The target was nicotinamidase from Giardia.

Target sequence: MAALLIIDMQIDFCKGGALGINDGAEVIPFINQLRQSRHYDMVVITQDWHPPHHCSFASRYNKQPFTPYGDHDYLWPDHCVQDTPGAQLHPDLVVEKTDVRIRKGTKVDLDAYSCFGGTKLAQFLREHHIKTCDIVGLAFDFCVRYSAIDARREGFEVRVFREGSRPVDKDAVDIVIKELTELGVRVE

Starting binder sequence: QAKISKIYYEQIKERGKSPIYVVLKMENGSSLQVNVTDRIKLRKTDLGPEFSPDSKEGQEALKLVESF

Predicted starting complex, target first:
């Protein structure tokens, strides 16, 4: 049985959003077609859901966004803040009543790129006899990357569709593909 | 290892609708949520208050998630 994981398809990660990937919304038609054209026994939709002053925010440290700081690879603009318009799913994304929802990054001092870390998602998928995870969404080089790694480590068969994802940093794509492929993730 | 700390029901205004979710809140603050709009009848006062997974309300909510 197979699940589709749609990672962080939120307004703030698309053009005009607080941490916008300019071509991020271009994946939505592919994702909507994918969920209808392939048989998925489950669809999971994830969201970053950060409190104000989250530890990933450059503003918390009076630093510029997109700079390294401490143990962080990057500090970000304030984004996906709880109950703001930017934290909502993109309106063009198809959402169904049967979709499972995950909210992550909700504690001020804890960050979570992966939708598996500290959630019951892996157990929930196993209880529903899921063996395969197809992964799409934003960003290819962050939440998609780390969710694919964790899904593989949990023992699922994992496929990432490149057409269904976009990176923050286009220069990271080849490195991430190599990393995922070496762990047994199919990148198509 | 993920552990449920609290459970609650939340009504979310989304896409011109107001679905009701059961929310499993983990110790790390993340949540897993399933739509229960058509599976349970709730009063307005039942939306928002948190309850323990060990409570009567918590066990009822867990059954909704398990049977999803």
């Amino acid at each position: 049985m197979a699940a589709l994981l749609i990672i962080d398809m939120q307004i703030d990660f698309c053009k005009g959003g607080a941490l916008g990937i300019n071509d991020g919304a271009e994946v939505i038609p592919f994702i909507n077609q994918l969920r209808q054209s392939r048989h998925y026994d489950m669809v999971v939709i994830t969201q970053d859901w950060h409190p104000p002053h989250h530890c990933s925010f450059a503003s918390r440290y009076n630093k510029q966004p997109f700079t390294p700081y401490g143990d962080h690879d990057y500090l970000w603009p304030d984004h996906c803040v709880q109950d703001t318009p930017g934290a909502q799913l993109h309106p063009d994304l198809v959402v169904e009543k049967t979709d499972v929802r995950i909210r992550k990054g909700t504690k001020v001092d804890l960050d979570a790129y992966s939708c598996f870390g500290g959630t019951k998602l892996a157990q929930f998928l196993r209880e529903h006899h899921i063996k395969t995870c197809d992964i799409v969404g934003l960003a290819f080089d962050f939440c998609v990357r780390y969710s694919a790694i964790d899904a593989r480590r949990e023992g699922f068969e994992v496929r990432v569709f490149r057409e269904g994802s976009r990176p923050v940093d286009k220069d990271a794509v080849d490195i991430v593909i190599k990393e995922l492929t070496e762990l047994g993730v199919r990148v198509e | 290892q993920a552990k449920i700390s609290k459970i609650y029901y939340e009504q979310i205004k989304e896409r011109g609708k107001s679905p009701i979710y059961v929310v499993l809140k983990m110790e790390n603050g993340s949540s897993l949520q399933v739509n229960v709009t058509d599976r349970i009848k709730l009063r307005k006062t039942d939306l928002g208050p948190e309850f323990s997974p060990d409570s009567k309300e918590g066990q009822e909510a867990l059954k909704l998630v398990e049977s999803f």

All structures and binding outcomes here were predicted by computation, and none has been measured.

The first mutant was Asp38→Tyr, in a binder loop where the aspartate formed a salt bridge with the target's Lys97. Swapped into the starting design, this substitution was predicted to impair binding severely. The mutant could not be placed on the target with any confidence. Tyrosine removed the negative charge and added a large ring, and the extra bulk may have been hard to fit beside Lys97. The starting design remained the template, meaning the best design so far and the basis for the next mutant.

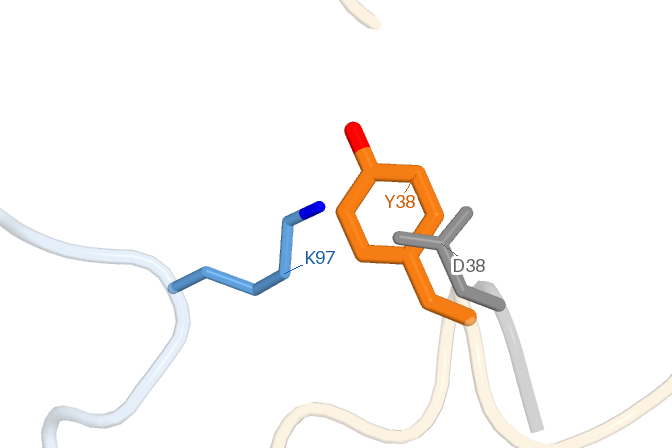
Asp38→Tyr overlaid on the template's pose near target Lys97, with the old side chain in gray, the new one in orange and target residues in blue. Dashes in these pictures mark polar contacts in a single prediction; some don't hold up in repeat predictions, and the text doesn't count them.

Next came Met26→Phe, on the binder's second strand, where the methionine lay against the target's Lys120. In this binder, the substitution improved predicted binding. The phenylalanine kept that contact and also reached target Thr119. Elsewhere, the backbone of binder Ala2 gained a hydrogen bond to Lys120 and binder Leu32 met target Leu121, while binder Ser30 lost its hydrogen bond to the backbone of target Gly118. A flat ring can rest against the hydrocarbon portions of lysine and threonine, which may have seated the binder a little more snugly. This mutant became the template.

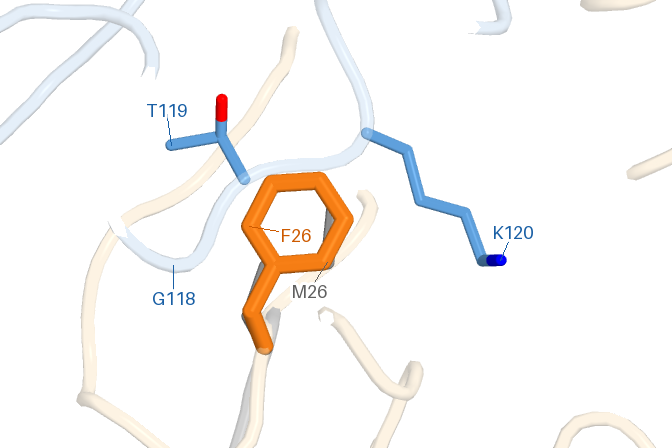
Met26→Phe beside target Gly118, Thr119 and Lys120.

Asp38→Gly returned to the binder residue that paired with target Lys97. The computed verdict on this mutant was neutral for binding. Glycine made no lasting contact with the target, and binder Val34 also lost touch with target Val100. The salt bridge therefore looked dispensable, as ion pairs exposed to water often are. That suggested the earlier trouble came from the tyrosine itself more than from the missing charge, although the two were tried on different templates. Asp38 stayed.

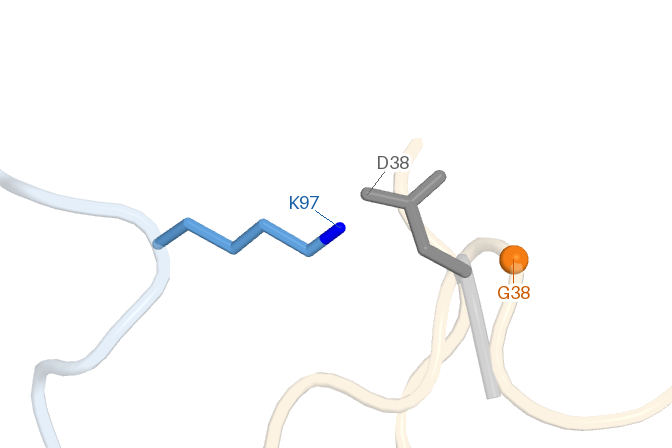
Asp38→Gly near target Lys97.

The next mutant combined Phe26→Leu with Glu27→Asn. The binder's Phe26 rested on target Thr119 and Lys120, and Glu27, in the adjoining loop, hydrogen-bonded through its backbone to target Lys107. Applied to the template, the pair strongly disfavored binding in the model. No reliable complex emerged. Leucine might have covered the surface less well than the ring, or asparagine might have altered the loop's shape and removed a useful charge near Lys107. The two effects could not be separated, and both substitutions were dropped.

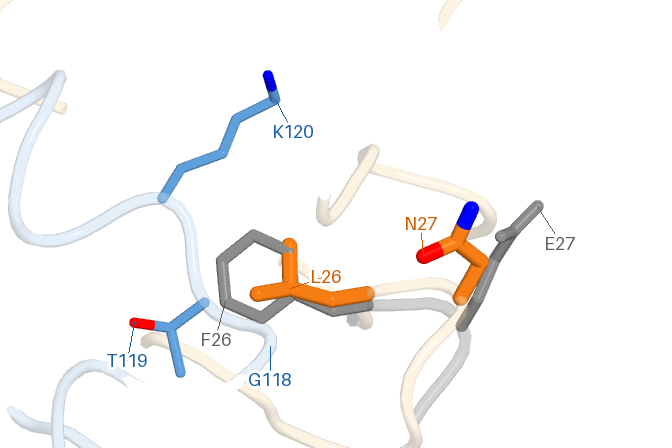
Phe26→Leu and Glu27→Asn overlaid on the template's pose, with target Gly118, Thr119 and Lys120.

Gln33→Val was on the binder's third strand. The glutamine made a backbone-to-backbone hydrogen bond with target Arg101, and it lay against both Arg101 and Arg103. Swapped into the template, valine was predicted to weaken binding drastically. The model found no convincing way to dock this mutant. Valine normally suits a strand and has the same backbone hydrogen-bonding groups, so the likelier problem was its short, branched side chain, which may not have reached along the arginines. The template kept Gln33.

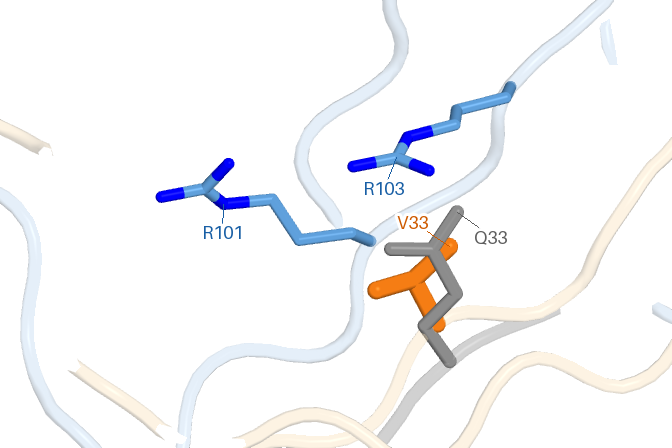
Gln33→Val beside target Arg101 and Arg103.

Phe26→Asn was then paired with Gly29→Leu. Binder Phe26 covered target Thr119 and Lys120, while Gly29, at the start of the third strand, made a backbone hydrogen bond to target Thr106. In this binder, the two together sharply reduced predicted binding. There was no trustworthy pose to inspect. Glycine fits tight spaces and adopts backbone angles that other residues find costly, so leucine could have crowded the target or strained the turn. The ring at position 26 went at the same time, however, so the cause stayed uncertain. Neither substitution was kept.

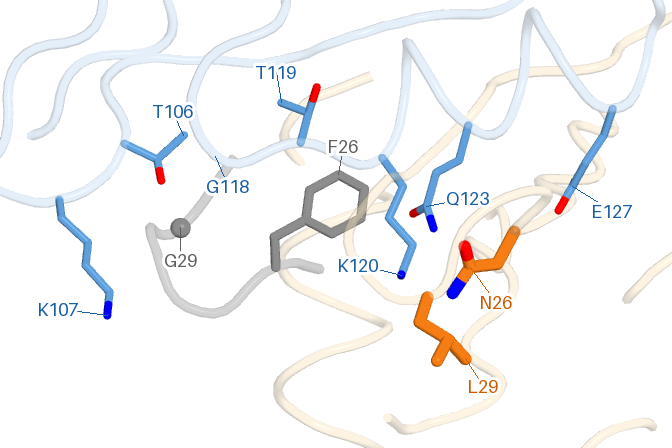
Phe26→Asn and Gly29→Leu overlaid on the template's pose, with target residues including Thr106, Lys107, Thr119 and Lys120.

Phe68→Ser changed the binder's C-terminal residue, which sat against target Thr98 and Val100 and hydrogen-bonded through its backbone to target His128. The computed verdict here was strongly destabilizing for binding. The mutant had no dependable bound arrangement. Serine gave up a sizeable nonpolar surface, but without a pose it was unclear whether that accounted for the result. The template was unchanged.

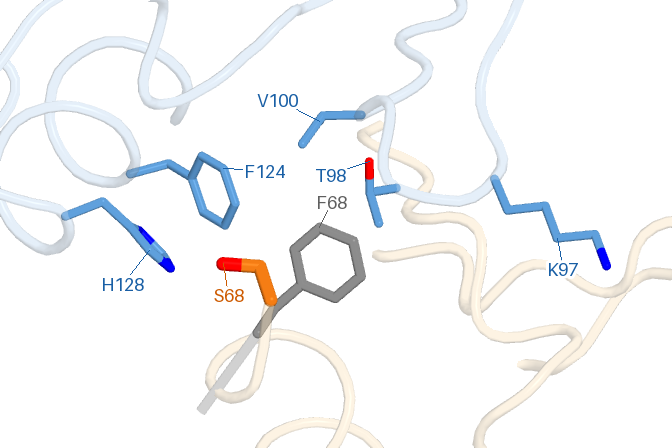
Phe68→Ser near target Lys97, Thr98, Val100, Phe124 and His128.

Another mutant carried Gln33→Met and Glu66→Asp. Binder Gln33 paired its backbone with target Arg101 and lay along Arg101 and Arg103, whereas Glu66, in the binder's helix, only grazed target His128. Applied to the template, the combination strongly favored binding in the prediction. Met33 preserved the glutamine's contacts, Asp66 sat near the like-charged target Glu127, and the contact between binder Val34 and target Val100 disappeared. Those contacts did not explain the gain. Methionine is long and unbranched like glutamine but less polar, so it may have suited the hydrocarbon stems of the arginines better, which would also fit the valine result. Neither substitution was tried alone, so the credit belonged to the pair, and both entered the template.

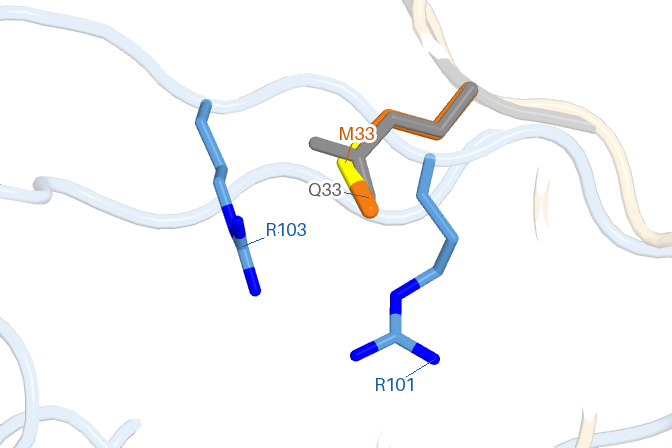
Gln33→Met beside target Arg101 and Arg103.

Phe68→Glu revisited the binder's terminal residue, still resting on target Thr98 and Val100 with a backbone hydrogen bond to His128. Swapped into the template, it left predicted binding essentially unaltered. The glutamate only brushed Thr98 and His128, so the ring's packing was apparently not essential in this design. The contacts did not show why glutamate was tolerated when serine was not, though the template now carried Met33 and Asp66 and may have been more forgiving. Phe68 was retained.

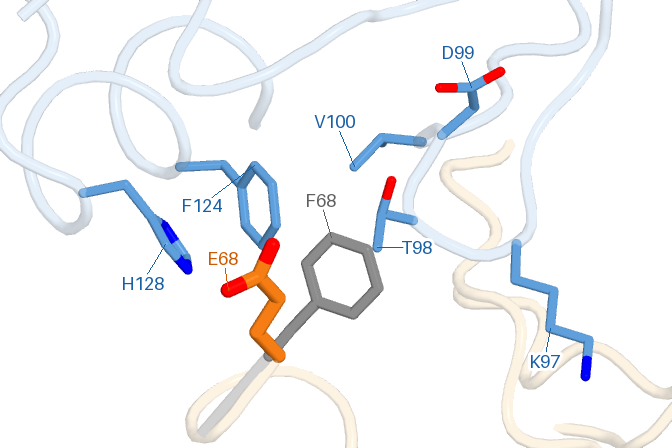
Phe68→Glu near target Lys97, Thr98, Asp99, Val100, Phe124 and His128.

Lys25→Ile altered a residue on the binder's second strand that had no consistent contact with the target. In this binder, the substitution made no real difference to predicted binding. Isoleucine did not engage the target either, which was the probable reason. Some packing dropped out elsewhere, with binder Ala2, Leu32 and Val65 leaving target Gly118, Leu121 and Phe124, respectively, at no evident cost. The template kept its lysine.

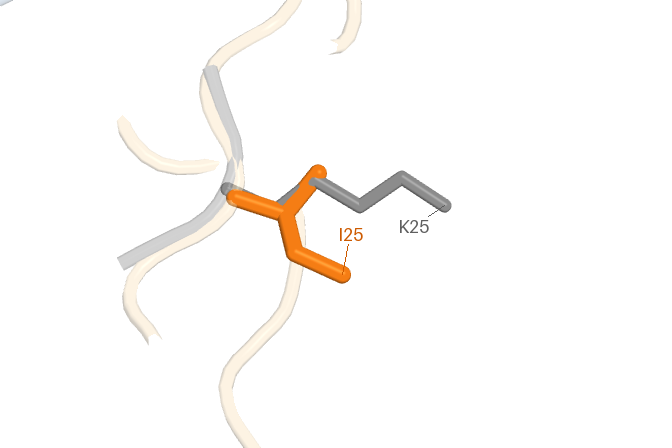
Lys25→Ile, with no target residue close enough to be drawn.

Arg15→His was in a binder loop, where the arginine hydrogen-bonded to the backbone of target His90 and Leu93 and leaned on Val95. For this mutant, the computed verdict was neutral. Histidine kept the bond to Leu93 and lay against target Pro91 and Val95. Farther away, binder Leu32 and Val65 lost their contacts with target Leu121 and Phe124, and binder Asp66 was no longer close to target Glu127. Histidine can donate a hydrogen bond and offer a surface for packing, so it plausibly did enough of the arginine's job. It was not carried forward.

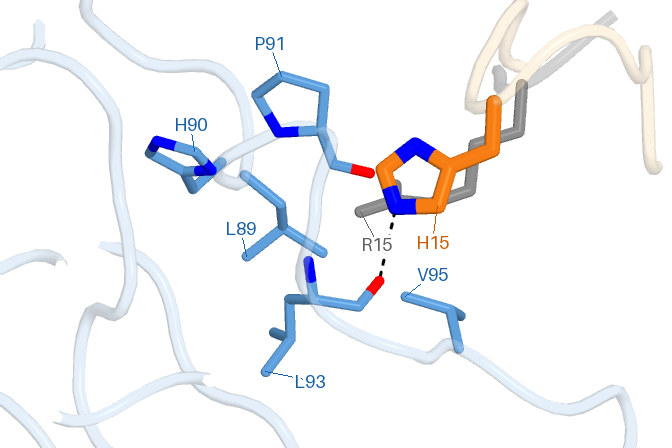
Arg15→His beside target Leu89, His90, Pro91, Leu93 and Val95.

Ile4→Glu came together with Ser30→Thr. Binder Ile4, in the N-terminal loop, rested on target Lys120, and Ser30, on the third strand, made only glancing contact with the target's Arg103 to Thr106 stretch and Thr119. Applied to the template, these substitutions were predicted to disfavor binding heavily. The mutant yielded no credible complex. Glutamate beside a lysine might seem attractive, but it replaced a nonpolar contact, and threonine added a methyl group where there may have been little room. Either could have been responsible, and both were discarded.

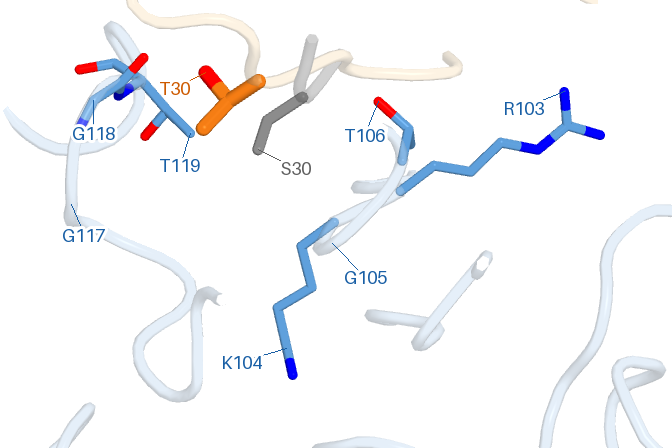
Ser30→Thr overlaid on the template's pose, with target Arg103 to Thr106 and Gly117 to Thr119.

The following mutant had Arg15→Lys and Phe26→Asp. Binder Arg15 bonded to the backbone of target His90 and Leu93 and touched Val95, while Phe26 lay on target Thr119 and Lys120. Swapped into the template, the pair did not appreciably alter predicted binding. Lys15 hydrogen-bonded to the backbone of target Pro91 and Leu93 and packed against Pro91, while Asp26 only skimmed target Gly118 to Lys120. Binder Ser30 gained contact with Thr119, and Phe68 with target Phe124. Meanwhile, binder Ala2 left Gly118, Asn28 lost its bond to target Gly117, and Leu32 left target Leu121.

Lysine seemed a workable donor, and the new contacts may have offset the missing ring. An aromatic residue at 26 was evidently not required in this setting, which also cautioned against blaming that position alone for the earlier double mutants. The template stayed as it was.

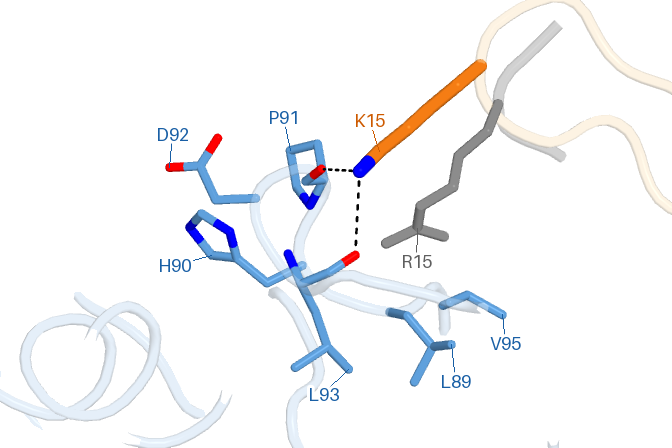
Arg15→Lys beside target Leu89 to Leu93 and Val95.

Arg15→Asn was then combined with Leu32→Lys. Binder Arg15 reached the backbone of target His90 and Leu93, and Leu32, on the third strand, nestled among target Val100, Ile102, Leu121 and Phe124. In this binder, the two substitutions greatly reduced predicted binding. The model could not settle on a pose. Pushing a charged lysine into that hydrophobic patch was the likelier cause, since position 15 had accepted other residues, though asparagine might also have been too short to reach the target loop. Neither was adopted.

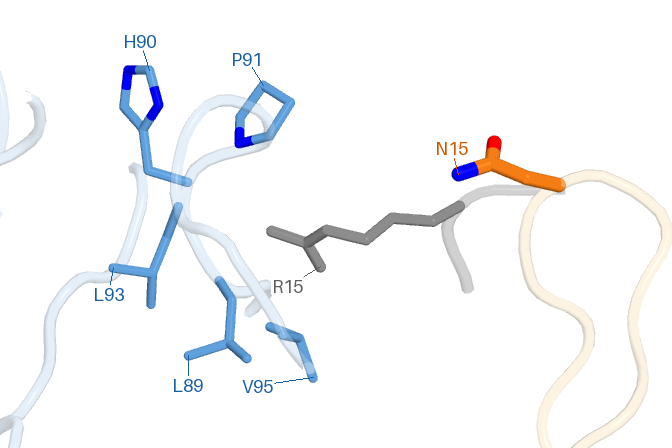
Arg15→Asn overlaid on the template's pose, with target Leu89, His90, Pro91, Leu93 and Val95.

Ser31→Arg changed a third-strand binder residue whose backbone hydrogen-bonded to that of target Arg103. The computed verdict was destabilizing for binding. The backbone bond survived and binder Phe68 gained contact with target Met42, but binder Glu10 lost its salt bridge to Arg103. The Ala2 hydrogen bond to target Lys120 and the Leu32 contact with target Leu121 also went. A long, positive side chain near Arg103 probably repelled or displaced it, disturbing its pairing with Glu10. Ser31 stayed.

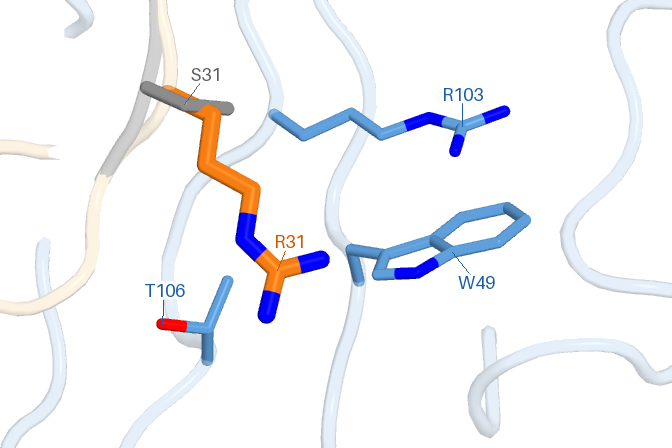
Ser31→Arg near target Trp49, Arg103 and Thr106.

The best design overall carried Met26→Phe, Gln33→Met and Glu66→Asp. It had a confidently modelled interface and was predicted to bind far better than the starting design.

Final binder sequence: QAKISKIYYEQIKERGKSPIYVVLKFENGSSLMVNVTDRIKLRKTDLGPEFSPDSKEGQEALKLVDSF

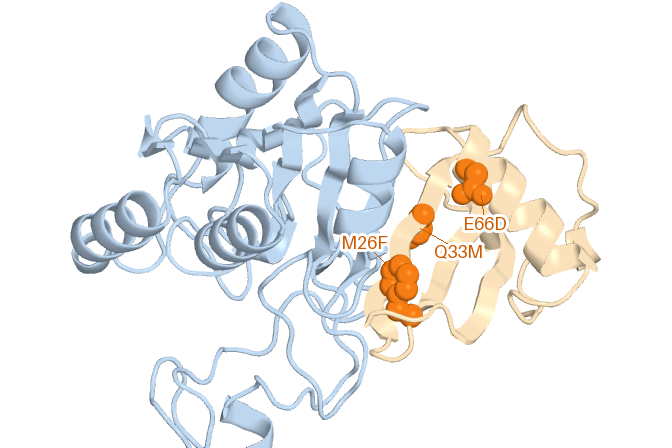
The whole final complex, with the target in pale blue, the binder in pale orange and the side chains that differ from the start as orange spheres.

Taken together, the predictions favored a binder whose third strand paired with the target's Arg101 to Arg103 edge through the backbone of positions 31 and 33. Along that strand they favored glycine at 29, serine at 30 and 31, a hydrophobic residue at 32 for the target's Val100, Ile102, Leu121 and Phe124 patch, and a long, unbranched side chain at 33, best as methionine accompanied by Asp66. The evidence for 29, 30 and 32 came only from double mutants. Binder Glu10, Glu14 and Tyr21 also held the two target arginines, though they were never varied.

Around the edges, the predictions favored phenylalanine over methionine at binder position 26 against target Thr119 and Lys120, without strictly requiring a ring, and a hydrogen-bond donor at 15 for the backbone around target Leu93. Positions 25, 38 and 68 each accepted a very different residue. The things to avoid, as modelled, were tyrosine at 38, valine at 33, serine at 68, arginine at 31 beside target Arg103 and, less certainly, a charge in place of the nonpolar contacts at 4 or 32.